The target, an ATPase from a Bacteroidota bacterium (possibly just one domain of it): MGTIKQEHFIKAPAEDIYNALVNPFAIELWSGYPARMSEEEGSEFEIWEGDIAGRNLKFEKNRMIQQEWYFGEQEESSVVTIWLYKEKKGTRIKLEHTHVPDSEMEEMEKGWKRYYFDALKHYFEE

The starting design, a 79-residue minibinder: SEEAELLAVTRMLEADPAGAEFRRRGLPLPPRTPELLQELEAPGNSAALIERFRAAHRAYAESQFPGLAEWRRRLREGR

Predicted complex (target, then binder):
Amino acid sequence: MGTIKQEHFIKAPAEDIYNALVNPFAIELWSGYPARMSEEEGSEFEIWEGDIAGRNLKFEKNRMIQQEWYFGEQEESSVVTIWLYKEKKGTRIKLEHTHVPDSEMEEMEKGWKRYYFDALKHYFEE
Amino acid sequence: SEEAELLAVTRMLEADPAGAEFRRRGLPLPPRTPELLQELEAPGNSAALIERFRAAHRAYAESQFPGLAEWRRRLREGR
């Protein structure tokens, strides 16, 4: 198992980015697909028709989102944490995704960048 | 009135820049906001129009991010 760490910058307020991660209608706008998501600890979620699915663990309003992501049979939960840091011209975003199966590392790393954060950046910046 | 609200939401959806199908029809698209999509799921809105918007929006997203469908397929196969 491995850990993915990424850093991104989006020219948008942290409040708007946070909302885009927890509001299922915003998720549909940047991902292209209906999502199941709520800002409730313990709630389950689905993105891209369930290709990404999990459970919400913790929220810090406009600052942090933490989720378990399901990878089938695992002894250790795979945990995603996204931190938002306000800056003058936008928001710095730090991602940590722990306990990613070794066989999934390359595709998940590419997907976080290309289909998650680049999509989110496109949504806000054009 | 319910019909007036549906028309307003429909016009907003049809003006959404992600709606290439709506542009091809010559209809204006609404601004892209999550509140607008939330209003689409309110009772009384046309399911057929909502489905057309969602299909057009999905096609737009896939055109902007080539490889999305293949990446999703690989995720499914890796589980």

The site on the target includes a helical stretch bearing F25, E28 and L29, the loop aromatics Y33 and W48, the acidic E49 and D51, and a helical face running from E107 through Y115 to F124. The binder meets it with helices 3, 4 and 5 and the loop joining the last two. Every structure and binding outcome here is computed, not measured.

Each mutant is built on the working design, meaning the best so far, and compared with it. Substitutions are always in the binder.

What does G67->W/R79->S do to the starting design? It is strongly disfavored by the calculation, and no reliable pose emerges. Binder G67 makes a backbone hydrogen bond to target Y115, while R79 bonds to the backbone of target G50 and D51. Tryptophan may crowd the loop and serine may fall short of those partners, but the effects cannot be separated.

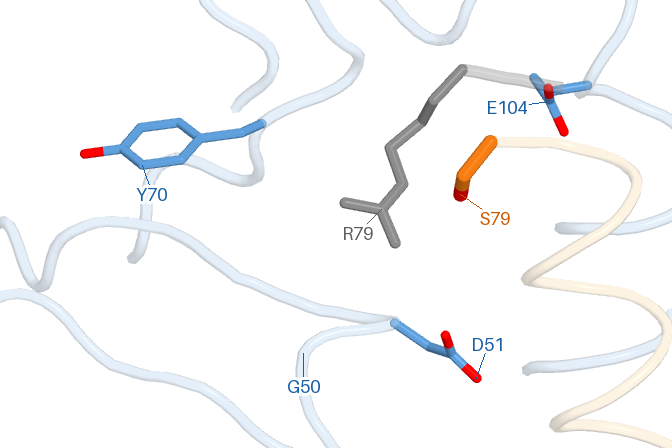
R79->S near target G50, D51, Y70 and E104, with the old side chain gray, the new one orange and target residues blue. The close-ups each come from a single predicted structure, whose polar contacts are dashed; only those that persist from model to model count as bonds in the text.

How does R72->F/R79->H fare? It is predicted to diminish binding greatly, leaving the binder's placement uncertain. Binder R72 forms salt bridges with target E49 and D51 and hydrogen bonds to target Y33 and the W48 backbone. Phenylalanine can supply none of these polar links, a plausible cost, though R79 changes too.

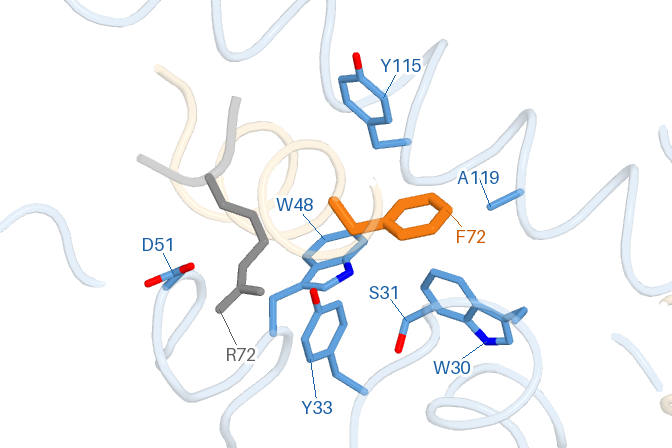
R72->F, laid onto the earlier pose, among target residues including Y33, W48 and D51.

What happens with T33->I/H57->Y? The calculation strongly disfavors the mutant and cannot place it with confidence. Binder T33 only grazes target L29, whereas H57, on helix 4, hydrogen bonds to the backbone of target E28 and L29. Both substitutions alter what faces that leucine, and neither can be singled out.

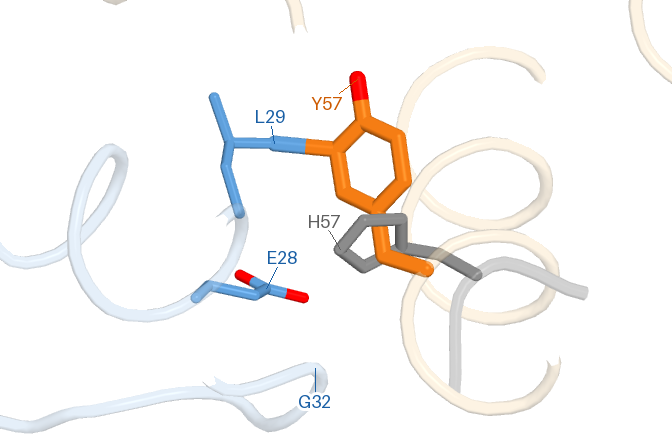
H57->Y beside target E28, L29 and G32.

Does Q38->L/W71->L help or hurt? Predicted binding is greatly diminished, with no dependable pose. Binder Q38 rests on target F25, and W71, on helix 5, lies against target W48, G111 and Y115. Leucine may be too small to replace a broad ring among those aromatics, although the change at 38 could contribute.

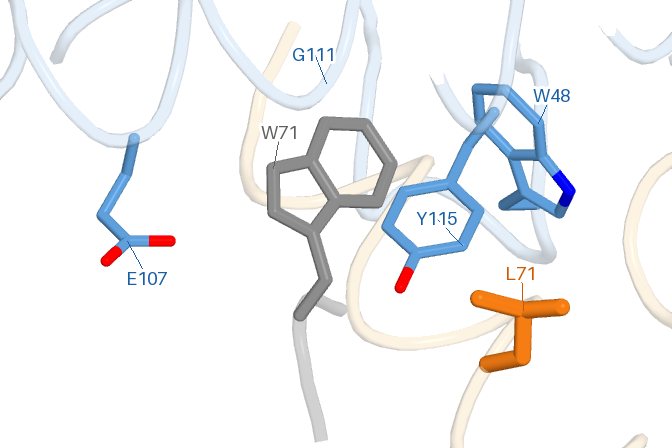
W71->L, laid onto the earlier pose, with target W48, E107, G111 and Y115.

What comes of Q38->W/Q64->I? Predicted binding is about unchanged, so the starting design stays. Binder W38 lies on target F25 as the glutamine does, and I64 turns a faint touch on target H122 into a packing contact. Extra hydrophobic surface at these spots brings no evident net gain.

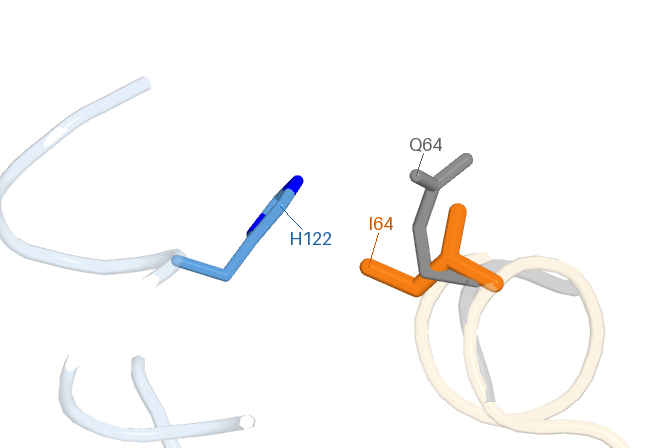
Q64->I next to target H122.

How does the calculation treat E62->Y/L68->S? It strongly disfavors the pair and finds no trustworthy pose. Binder E62 hydrogen bonds to target Y33, and L68 sits against target W48 and Y115. A small polar serine probably covers those rings poorly, while tyrosine at 62 may not reproduce the glutamate's bond.

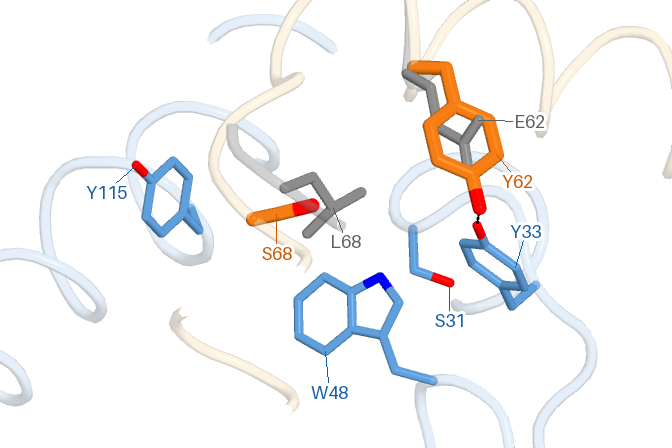
E62->Y/L68->S with target S31, Y33, W48 and Y115.

And E41->A/L68->F? This mutant is predicted to diminish binding sharply, and its pose is unresolved. Alanine trims a binder side chain that touches target F25, while phenylalanine adds rigid bulk facing target W48 and Y115. Position 68 may need leucine's particular size and shape, though neither replacement is tested alone.

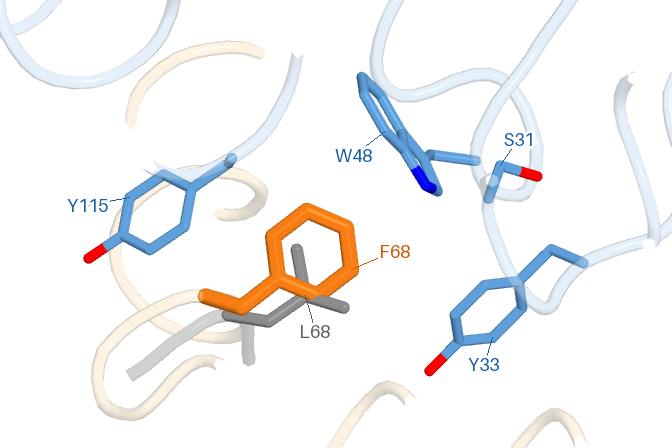
L68->F with target S31, Y33, W48 and Y115.

What is the effect of A61->F/W71->Y? It is favored by the calculation and becomes the working design. Binder A61 hardly reaches the target, but F61 extends from helix 4 onto target W30, S31 and G32. Binder Y71 keeps the packing against target W48, G111 and Y115, though it gives up tryptophan's hydrogen bond to the target E107 backbone. Filling space at 61 while retaining a ring at 71 plausibly explains the joint gain.

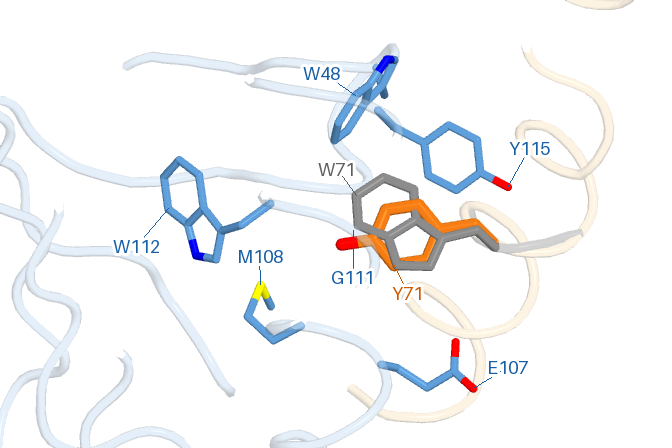
W71->Y among target residues including W48, E107, G111 and Y115.

Where does L37->I/F61->Y lead? Binding is predicted to diminish greatly. Binder Y61 keeps the ring's contacts, reaches target A119 and adds a hydrogen bond to the target Y115 backbone. On helix 3, however, I37 no longer meets target E28, and binder P34 loses target L29. Poorer helix packing or the cost of burying a hydroxyl may outweigh the new bond.

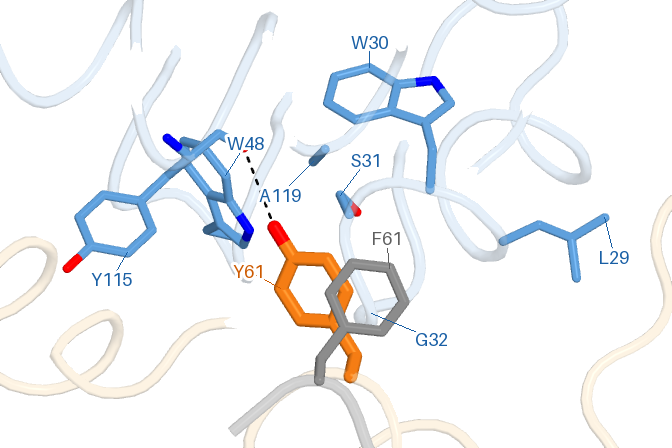
F61->Y among target residues including W30, S31, G32, Y115 and A119.

How does Q38->F/E41->N compare? The calculation disfavors it. Both new side chains still lie on target F25, and asparagine removes the close approach of like charges between binder E41 and target E28. That relief might be expected to help, so the contacts do not explain the result.

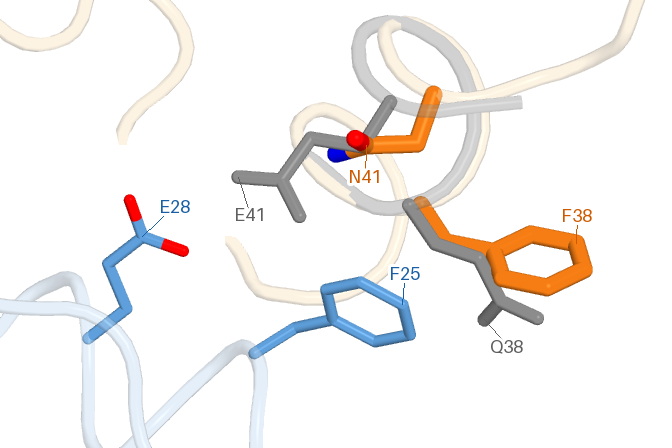
Q38->F/E41->N beside target F25 and E28.

What about R72->Q/R79->E? Predicted binding is much diminished, and the complex cannot be modelled confidently. Neutral glutamine cannot keep binder R72's salt bridges to target E49 and D51. Binder R79 by now only brushes the target, so suspicion falls on position 72, although an added negative charge near this acidic surface could also hurt.

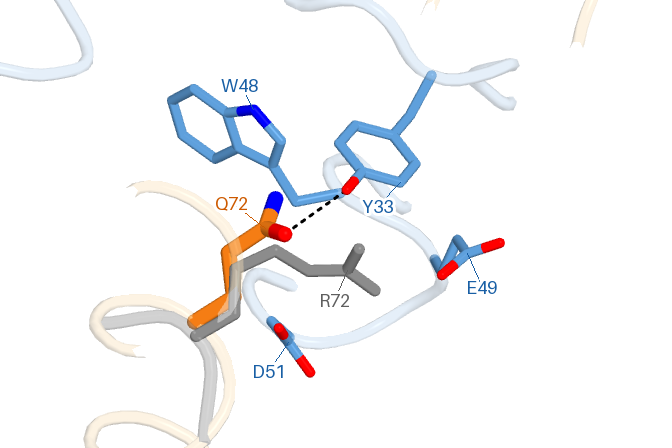
R72->Q with target Y33, W48, E49 and D51.

Which way does R32->L/R58->F move the prediction? The mutant is strongly disfavored. Binder F58 keeps the arginine's contact with target Y33, but L32 loses a light touch on target L29 and Y123. Binder P34 leaves target F25, A26 and L29, while binder P17, A18 and E21 meet that phenylalanine instead. The seating of helix 3 appears to be disturbed.

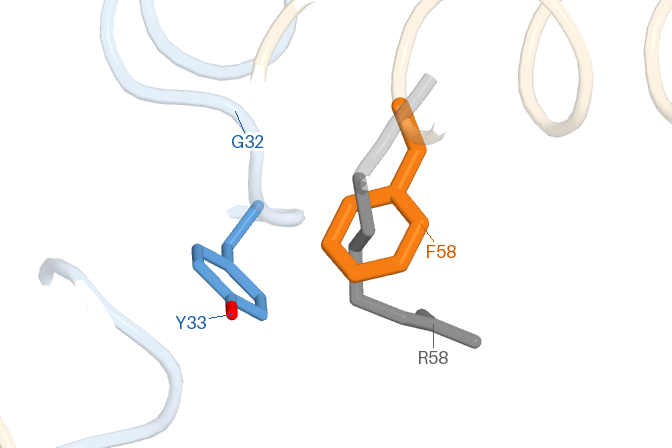
R58->F beside target G32 and Y33.

What does T33->L/R79->V bring? It is predicted to diminish binding greatly, and the pose shifts. Binder V79 finds target F71, while L33 has no lasting partner. Binder P34 again leaves its patch, and binder A8 and M12 meet target F25 and L29, respectively. These new contacts seem to reflect displacement more than improved fit.

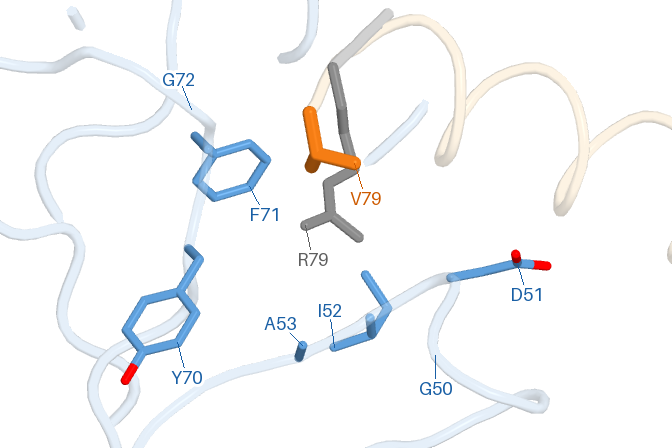
R79->V among target residues including D51, I52, Y70 and F71.

How does R58->M/R74->Y turn out? It is disfavored by the calculation. Binder M58 keeps target Y33 and adds target P34. Binder Y74 still lies against target E107 but trades the salt bridge for a hydrogen bond to target E104. Removing positive charges near an acidic target may matter, as may the loss of contact between binder P34 and target L29.

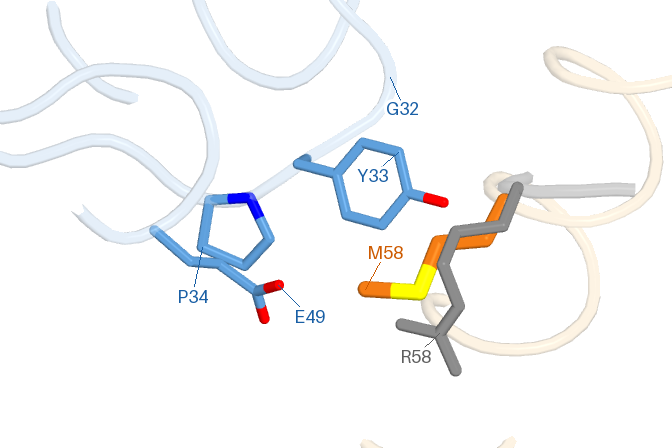
R58->M with target G32, Y33, P34 and E49.

What follows from E41->Y/F61->L? Predicted binding stays about level, and the working design is retained. Binder Y41 keeps target F25 and replaces the like-charge encounter with target E28 by packing and a hydrogen bond. Binder L61 only skims the target W30 to G32 stretch that phenylalanine covers. A gain at one position may offset a loss at the other.

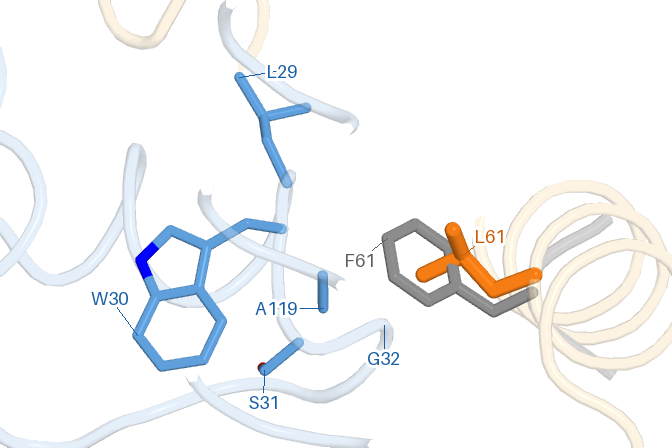
F61->L near target L29, W30, S31, G32 and A119.

What does the calculation make of P30->R/H57->Y? It favors the mutant, and both substitutions enter the working design. Binder P30 has no stable target contact, whereas R30 lies against target Y123 and F124 and hydrogen bonds to their backbone. Its own backbone also bonds to target Y123. Binder Y57 keeps histidine's packing and backbone bond at target L29 but loses target E28 and G32. Since H57->Y also appears in the strongly disfavored pairing with T33->I, a substitution cannot be judged from one double mutant.

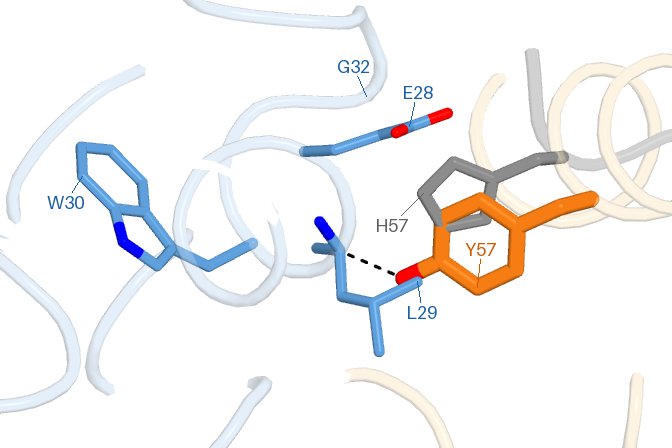
H57->Y with target E28, L29, W30 and G32.

How does F61->S/R76->V perform? Binding is predicted to diminish steeply. Serine scarcely reaches the target surface around S31 and G32, and valine touches target D51 without arginine's salt bridge. Binder R30 also loses target F124. Lost packing and lost charge pairing may both contribute.

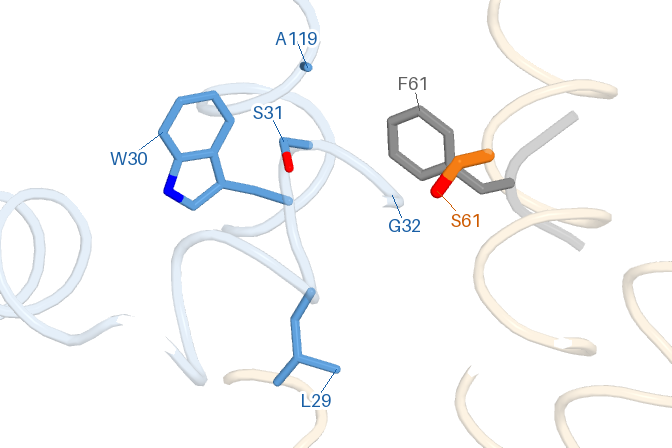
F61->S near target L29, W30, S31, G32 and A119.

What results from P31->Q/R74->Q? It is predicted to boost binding greatly and becomes the working design. Binder Q31 lightly touches target D16, Y123 and F124, where proline has no steady partner, while Q74 gives up the salt bridge and only grazes target E107. Binder L27 now meets target F124, and R30 moves from that residue to target E126. Replacing proline may let helix 3 settle differently, but the direct contacts do not account for so large a gain, and neither substitution is isolated.

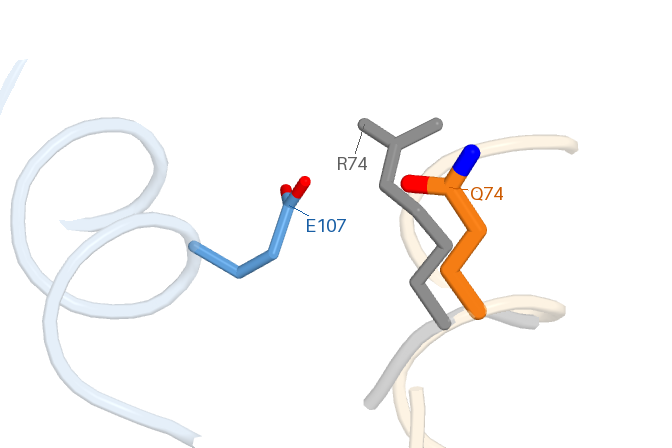
R74->Q beside target E107.

The best design overall, strongly favored over the start by the calculation and modelled with a confident interface, carries P30->R/P31->Q/H57->Y/A61->F/W71->Y/R74->Q: SEEAELLAVTRMLEADPAGAEFRRRGLPLRQRTPELLQELEAPGNSAALIERFRAAYRAYFESQFPGLAEYRRQLREGR

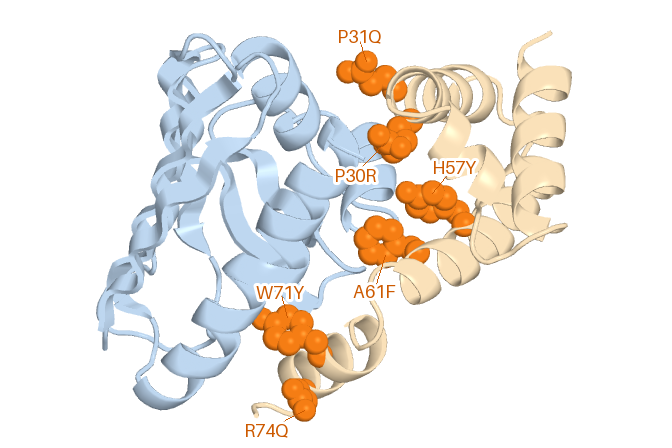
The whole final complex, with the target pale blue, the binder pale orange and side chains that differ from the start as orange spheres.

The predictions favor a binder that covers this target's aromatic surface with closely fitting nonpolar groups. That means phenylalanine at binder 61 over target W30 to G32, and leucine at 68 with an aromatic ring at 71 against target W48 and Y115. Between them, binder F65 lies along the target helix around Y115, to which P66 and G67 make backbone hydrogen bonds. Arginines at binder 72 and 76 complement the acidic patch of target E49 and D51, whereas the salt bridge from 74 appears dispensable.

On helix 3, the favored arrangement keeps binder P34 on target F25, A26 and L29, with threonine at 33, and has arginine at 30 and glutamine at 31 near target Y123. From helix 4, a hydrogen-bonding ring at 57 holds the target L29 backbone.

The predictions argue against stripping the charge from binder 72, placing serine at 61 or 68, adding bulk at 67 or 68, putting leucine at 71, or putting larger hydrophobic residues at 33. Even tyrosine at 61 deserves caution, and larger rings at 38 show no net benefit. Because every mutant changes two positions, each of these preferences remains an inference.